# Designing a minibinder against a Blastomonas Zn-ribbon OB-fold protein

The target is a Zn-ribbon domain-containing OB-fold protein from unclassified Blastomonas.

Target sequence: MSAFQKALELGRIDLPCCNGCGRFHAPARLACPHCGATALQNRELRTTGTVLATTRVYRAPDEYHRSLVPYTLVLVAMDDDVILMGHTPEDAAIGDRLAAAPSGSQGAWHVQFRSLNDD

Starting binder sequence: QIEPDPSLSDDEMVEKLRREFIKRAFRQYGVTDKKLQRLIYKYAELIKENMLHAVREFRATGDTEKLLRSFLAQAVLALEYAQEELAQ

Structure prediction before any mutation:
């Protein structure tokens, strides 16, 4: 299980952070595009961000997400200046402020976004 | 820079927009590995129906921004699926 998935199970959203330039990078599978460093350290991401894009997903190739379709996917420009993808049960519009939280159960975790007004 | 051409068929519009947004994703995420590129195109084809739905919504609403942002999100989704497969 990836470090990203392990953190989700603990109630955190962790992403690689470059020790050389200090920027967060997502997804965790990519090297730092700014300095090429492999010295990335997972750090907890702030959960708030602004919606960049929404799309409806009707077709998914994996068994877990196929069980969830149809769902709304969002791309969110996180306040820590990295794009994070997740689900939302709400009607999200470009420019909305949302907060990310882990969602799921044993072995099947994903990121879910909700409006800040419903905490 | 990227504009829908409503005179195209749905399949043609998907092909054109999908290509442009996958190329944008390659630049944005630093994707240079050919194996990863091939996987991204594979997953973009597997989820093509999502893009067809976005085109049909665009034809009903005329909302260009929503269409383009949908393709951006679908291209990133294809990239994430490809990365998950490559990591296995």
């Amino acid at each position: 299980m990836s470090a990203f998935q392990k953190a989700l199970e603990l109630g955190r959203i962790d992403l690689p952070c470059c020790n050389g330039c200090g920027r967060f990078h997502a997804p965790a599978r990519l090297a730092c595009p700014h300095c090429g460093a492999t010295a990335l350290q997972n750090r907890e991401l702030r959960t708030t961000g602004t919606v960049l894009a929404t799309t409806r997903v009707y077709r998914a190739p994996d068994e877990y997400h196929r069980s969830l379709v149809p769902y709304t996917l969002v791309l969110v420009a996180m306040d820590d200046d990295v794009i994070l993808m997740g689900h939302t049960p709400e009607d999200a519009a470009i420019g909305d402020r949302l907060a990310a939280a882990p969602s799921g159960s044993q072995g099947a975790w994903h990121v879910q976004f909700r409006s800040l007004n419903d905490d | 820079q990227i504009e829908p051409d409503p005179s195209l068929s749905d399949d043609e519009m998907v092909e054109k927009l999908r290509r442009e947004f996958i190329k944008r994703a390659f630049r944005q995420y630093g994707v240079t590995d050919k194996k990863l590129q091939r996987l991204i195109y594979k997953y973009a084809e597997l989820i093509k129906e999502n893009m067809l739905h976005a085109v049909r919504e665009f034809r009903a609403t005329g909302d260009t921004e929503k269409l383009l942002r949908s393709f951006l999100a679908q291209a990133v989704l294809a990239l994430e699926y490809a990365q998950e497969e490559l990591a296995q």

All structures and outcomes here are computed predictions, untested by experiment.

## Helices 2 and 3 against the target's strands and loops

Trial 1 makes the replacement I47Y in binder helix 2, where isoleucine grazes target loop residues R59 and P61. Predicted binding moves sharply downward, so the starting design remains the baseline. Y47 rests on target P61, but binder Q74 loses its hydrogen bond to the target's R56 backbone, and binder L72 leaves target L75. The larger ring may displace the binder enough to disturb helix 3.

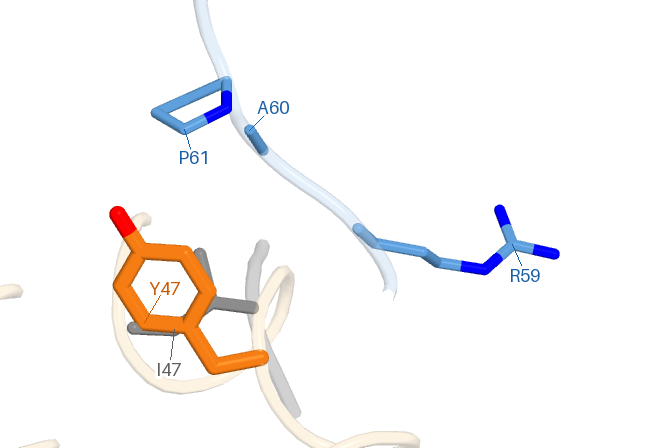
I47Y near target R59, A60 and P61, with the old side chain gray, the new one orange and target residues blue. Throughout, dashed lines are the polar contacts of just the one model drawn; the text goes by what most predictions agree on, which may be fewer bonds.

Trial 2 tests R69W in helix 3. The arginine hydrogen-bonds to the backbone of target L52 and lies against target A53 and I94. This variant is predicted to bind worse and is set aside. Tryptophan touches target L52, A53 and L75, but this packing apparently fails to repay the loss of the hydrogen bond and the I94 contact.

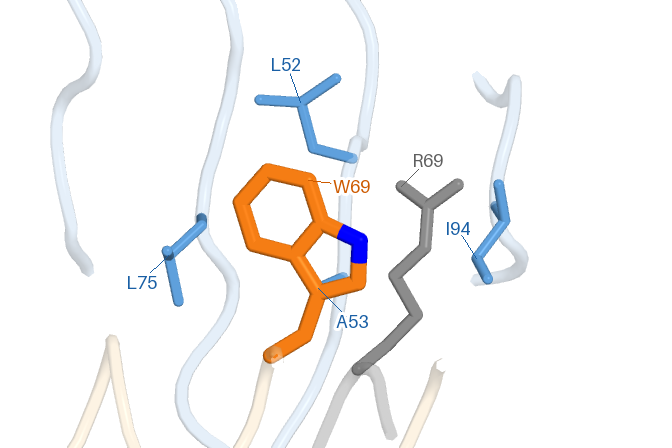
R69W beside target L52, A53, L75 and I94.

Trial 3, Q83A, shortens a helix 3 side chain that leans on target P27. The change increases predicted affinity and enters the baseline. A83 has no stable target contact in this model. Elsewhere, binder Y81 gains a hydrogen bond to target D62, while binder V76 leaves target M85. Alanine's preference for helices may help, but the contacts offer no clear explanation.

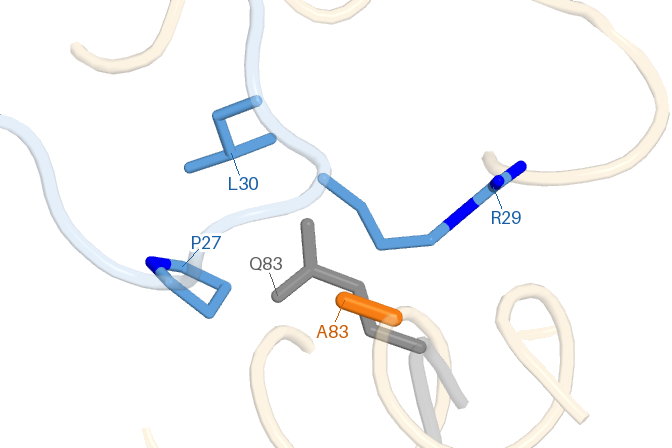
Q83A near target P27, R29 and L30.

Trial 4 combines L46I and Y81F. Binder L46 only brushes target R59 and P61, whereas binder Y81 lies against target P61 and D62 and hydrogen-bonds to the latter. The pair stabilizes the modelled complex, and both are kept. F81 gives up the hydrogen bond but extends its contacts to target H65 and M85, while I46 stays peripheral. Binder I47 and L77 now meet target P61, and binder E84 hydrogen-bonds to target S2. A closer fit around the loop is plausible, though neither replacement can be credited alone.

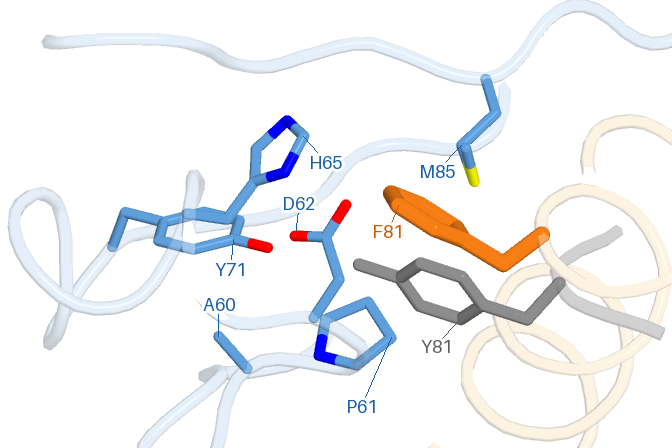
Y81F among target P61, D62, H65 and M85.

Trial 5 introduces Q74E in helix 3, where glutamine sits against target T55 and hydrogen-bonds to both that residue and the R56 backbone. The resulting binder is expected to grip far less firmly than the baseline and is dropped. E74 retains the T55 interactions but loses the backbone bond, and the contacts just gained by binder I47, L77 and E84 disappear. Charged glutamate cannot donate a hydrogen bond as an amide can, and it is costlier to remove from water. Either property could be responsible.

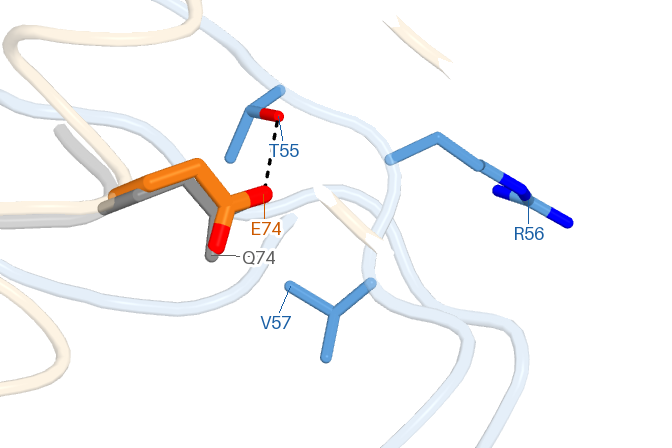
Q74E facing target T55, R56 and V57.

Trial 6 pairs H53R with S70A. Binder H53 rests on target Y58, and binder S70 skims target T54 and T55. The direction of predicted binding is steeply downward, and neither replacement is adopted. Both new residues keep the same neighbors, yet binder I47 and L77 lose target P61, and binder F81 loses target D62. The fit along this loop seems to loosen, although this trial cannot show which replacement causes it.

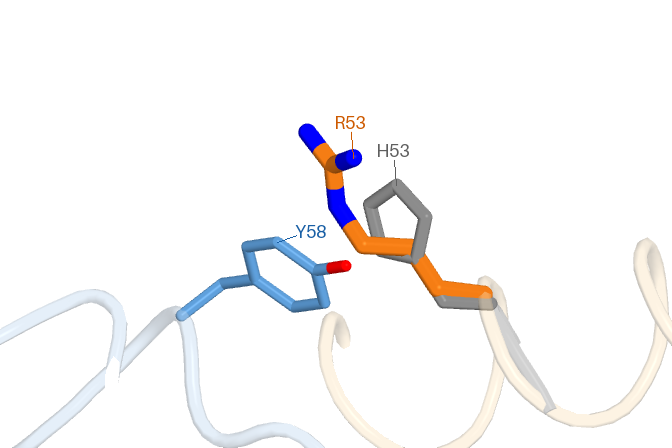
H53R next to target Y58.

Trial 7 makes I46R and I47Q in helix 2. Binder I46 lightly touches target R59, A60 and P61, and binder I47 sits against that proline. The variant is predicted to bind far worse and is discarded. It has no reliable modelled position, so its contacts cannot be read. Possible causes are a positive charge placed near target R59 and the loss of nonpolar surface beside target P61.

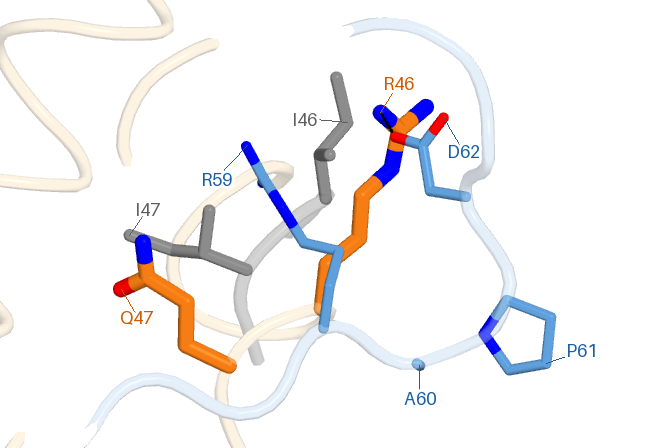
I46R and I47Q beside target R59, A60, P61 and D62.

## The surroundings of target M85 and the T55–R59 stretch

Trial 8 tests E80W in helix 3, where glutamate contacts target M85. The change raises computed affinity and joins the baseline. Tryptophan keeps M85 and also reaches target F4, A26 and L84, while binder E49 forms a salt bridge with target R59. A broad indole ring probably suits this nonpolar patch better than a carboxylate does.

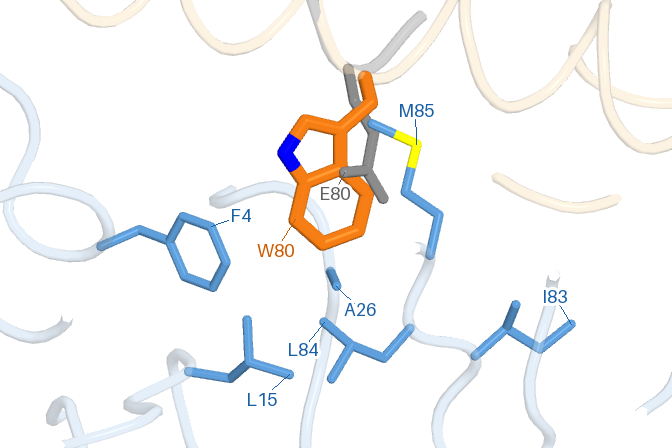
E80W among target F4, A26, L84 and M85.

Trial 9 makes S70A alone, at the binder serine bordering target T54 and T55. It leaves the predicted stability of the complex about unchanged and is not retained. Alanine makes the same faint contacts, suggesting that the hydroxyl contributes little. H53R thus becomes the likelier cause of the loss in trial 6, although the baseline has since changed.

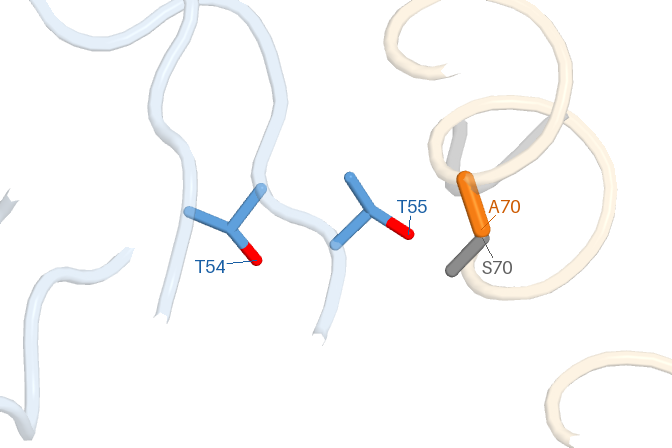
S70A beside target T54 and T55.

Trial 10, W80F, replaces the binder tryptophan that spans target F4, A26, L84 and M85. The modelled grip is much weaker than the baseline's, so W80 stays. Phenylalanine touches only target P27 and M85. Aromatic character alone appears insufficient: the side chain probably needs the reach of two fused rings.

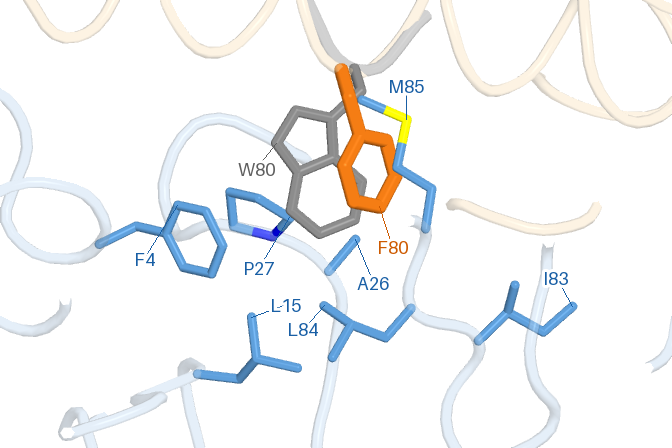
W80F near target F4, A26, P27, L84 and M85.

Trial 11 introduces N50D in helix 2. The asparagine nestles against target V57 and R59 and hydrogen-bonds to the backbone of target Y58 and R59. Predicted binding falls a long way, and N50 is retained. The variant cannot be placed on the target with confidence. Aspartate has nearly the same shape, so the likely problem is chemical: it adds a charge and removes a hydrogen bond donor next to the target's backbone.

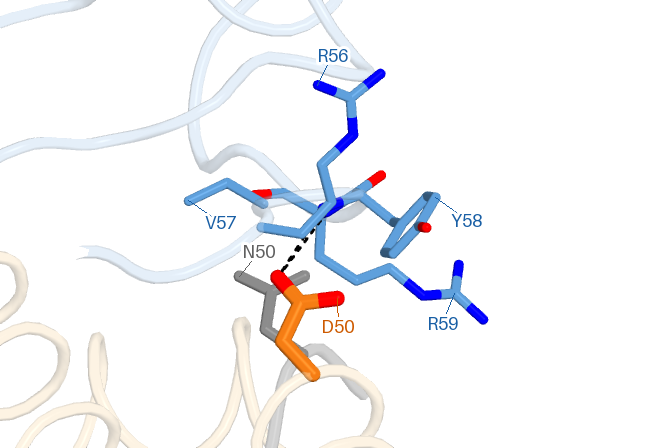
N50D along target R56, V57, Y58 and R59.

Trial 12 tries S70N, again at the serine in marginal contact with target T54 and T55. This variant is expected to bind about as well as the baseline, which keeps serine. N70 lies against target T55 and hydrogen-bonds to it. A new bond need not bring a net gain, perhaps because both partners give up bonds to water to form it.

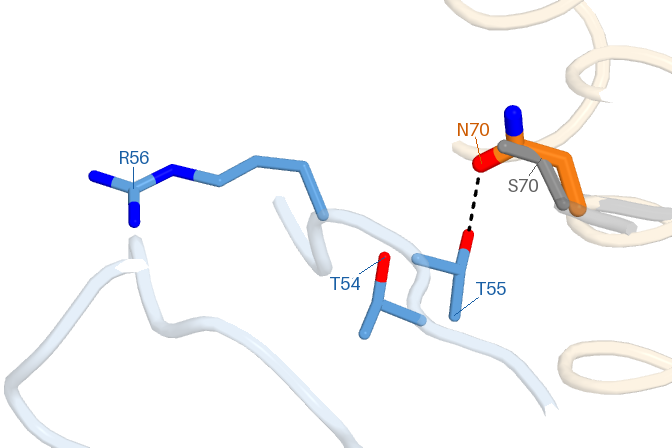
S70N beside target T54, T55 and R56.

## Around the target loop from Y58 to D62

Trial 13, E57D, shortens a helix 2 side chain that just reaches target Y58. The change does not appreciably alter predicted affinity and is not carried forward. D57 has no persistent target contact, and the salt bridge between binder E49 and target R59 is lost. Neither interaction seems to contribute much.

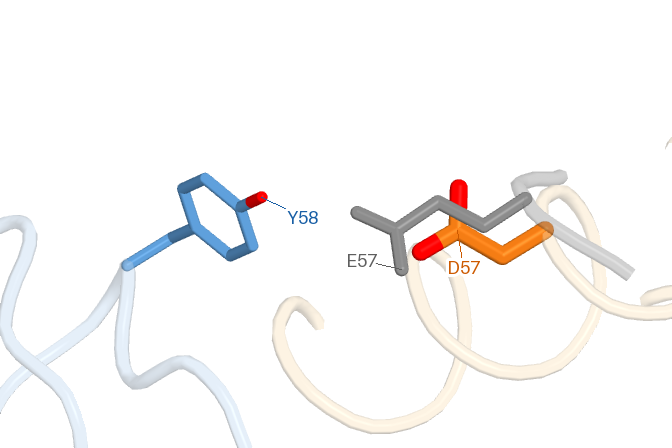
E57D near target Y58.

Trial 14 tests F81H, at the binder ring that touches target P61, D62, H65 and M85. The modelled complex is about as stable as before, and F81 remains. Histidine keeps only the contact with target P61. The phenylalanine's other contacts may therefore be dispensable, which cautions against using them to explain trial 4.

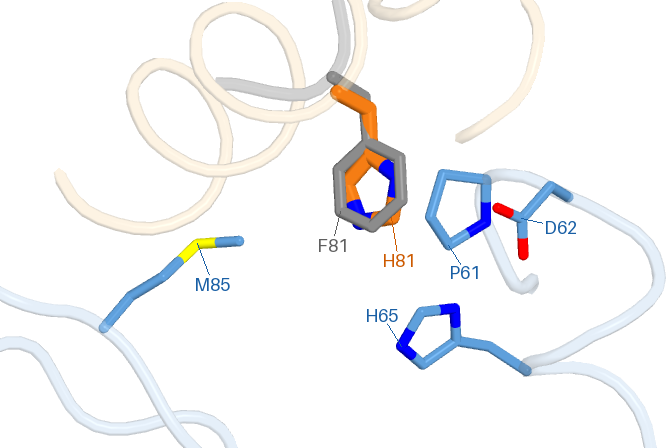
F81H among target P61, D62, H65 and M85.

Trial 15 makes Y43L in helix 2, where tyrosine leans on target P61. The resulting binder is predicted to hold about as firmly as the baseline, which is left as it is. Leucine scarcely reaches the proline, while binder E49 and L77 gain contacts with target R59 and V57, respectively. These may compensate, or the tyrosine contact may simply be minor.

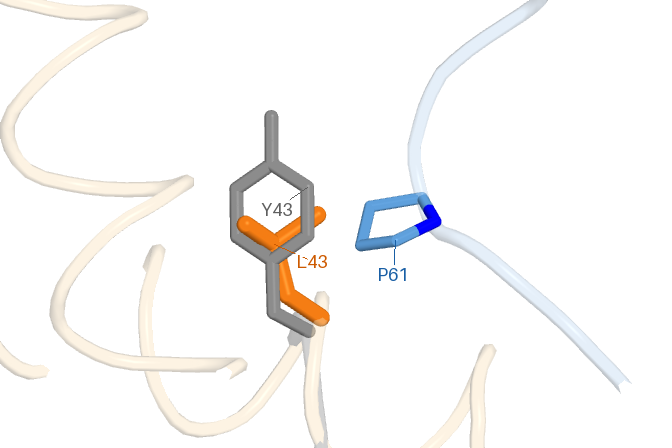
Y43L next to target P61.

Trial 16, I47P, replaces the helix 2 isoleucine resting on target P61. Computed binding heads sharply downward, and I47 stays. No dependable bound arrangement emerges. Proline lacks the backbone NH needed for helical hydrogen bonding, so it may distort the turn leading to binder N50.

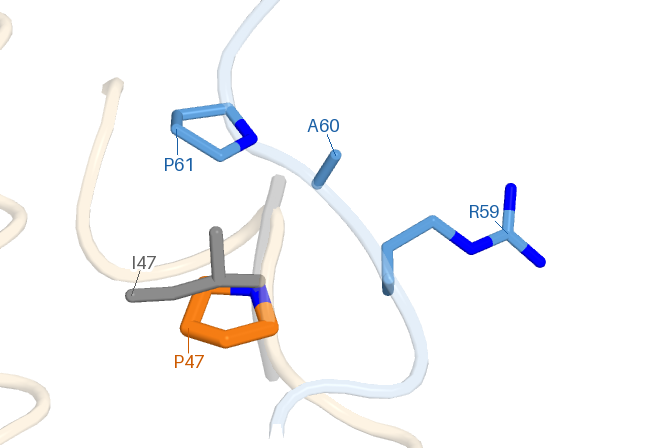
I47P, overlaid on the baseline's pose, near target R59, A60 and P61.

## The target's nonpolar strand surface

Trial 17 introduces V76F in helix 3, where valine contacts target L75. This variant is predicted to bind better and becomes the baseline. Phenylalanine covers target L75, I83 and M85, although binder L72 loses its own contact with L75. The ring probably buries nonpolar surface that the shorter valine leaves open.

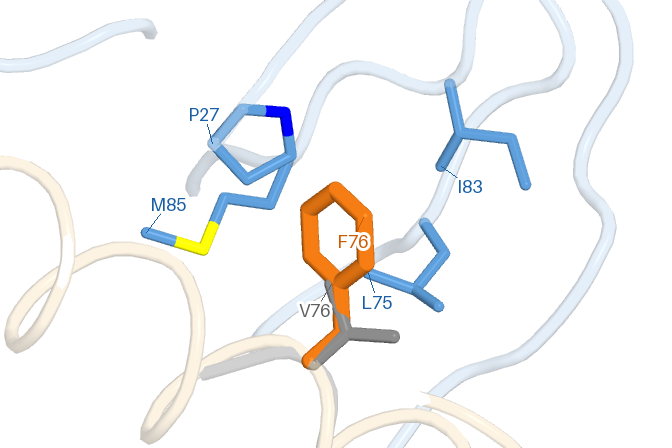
V76F among target P27, L75, I83 and M85.

Trial 18 combines F76W and W80A. Binder F76 lies on target L75, I83 and M85, and binder W80 on target F4, A26, L84 and M85. Together the changes greatly decrease predicted affinity, and both are rejected. W76 keeps the same partners, but A80 retains only target M85, and binder Y29 leaves target P27. Uncovering the patch beneath W80 is the likely cost, consistent with trial 10, though the effect of F76W is not isolated.

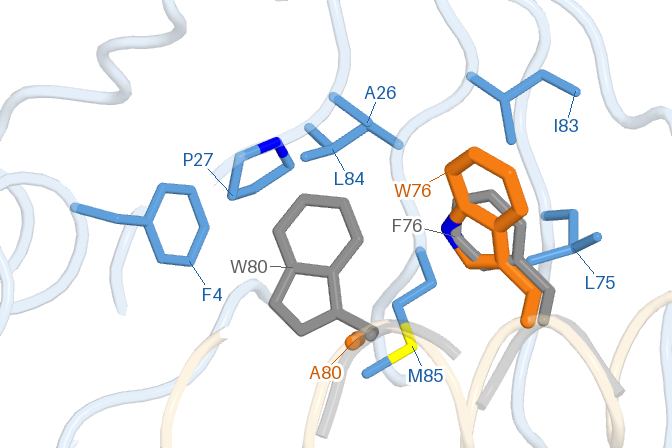
F76W and W80A near target F4, A26, L75, I83, L84 and M85.

## The interface as a whole

The best design carries L46I, V76F, E80W, Y81F and Q83A. It is predicted to bind far better than the starting design, and its interface is modelled with confidence.

Final binder sequence: QIEPDPSLSDDEMVEKLRREFIKRAFRQYGVTDKKLQRLIYKYAEIIKENMLHAVREFRATGDTEKLLRSFLAQAFLALWFAAEELAQ

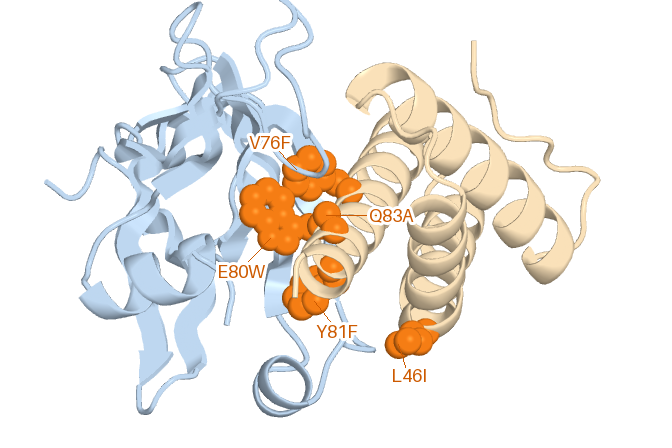
The final complex, with the target pale blue, the binder pale orange and side chains that differ from the start as orange spheres.

The predictions favor large aromatic side chains on binder helix 3 over the target's nonpolar surface: tryptophan at position 80 for target F4, A26, L84 and M85, and phenylalanine at 76 for target L75, I83 and M85. They also favor polar side chains that hydrogen-bond to the target's backbone, namely the neutral amides N50 and Q74 and the arginine R69. Binder I47 suits the space beside target P61, histidine is the safer choice at binder position 53, and alanine is preferred to glutamine at 83.

Binder positions 43, 57, 70 and 81 tolerate the single replacements tried, without predicted gain. The models argue against acidic residues at binder positions 50 and 74, a smaller side chain at 80, tryptophan at 69, tyrosine or proline at 47, and the polar pair R46 and Q47.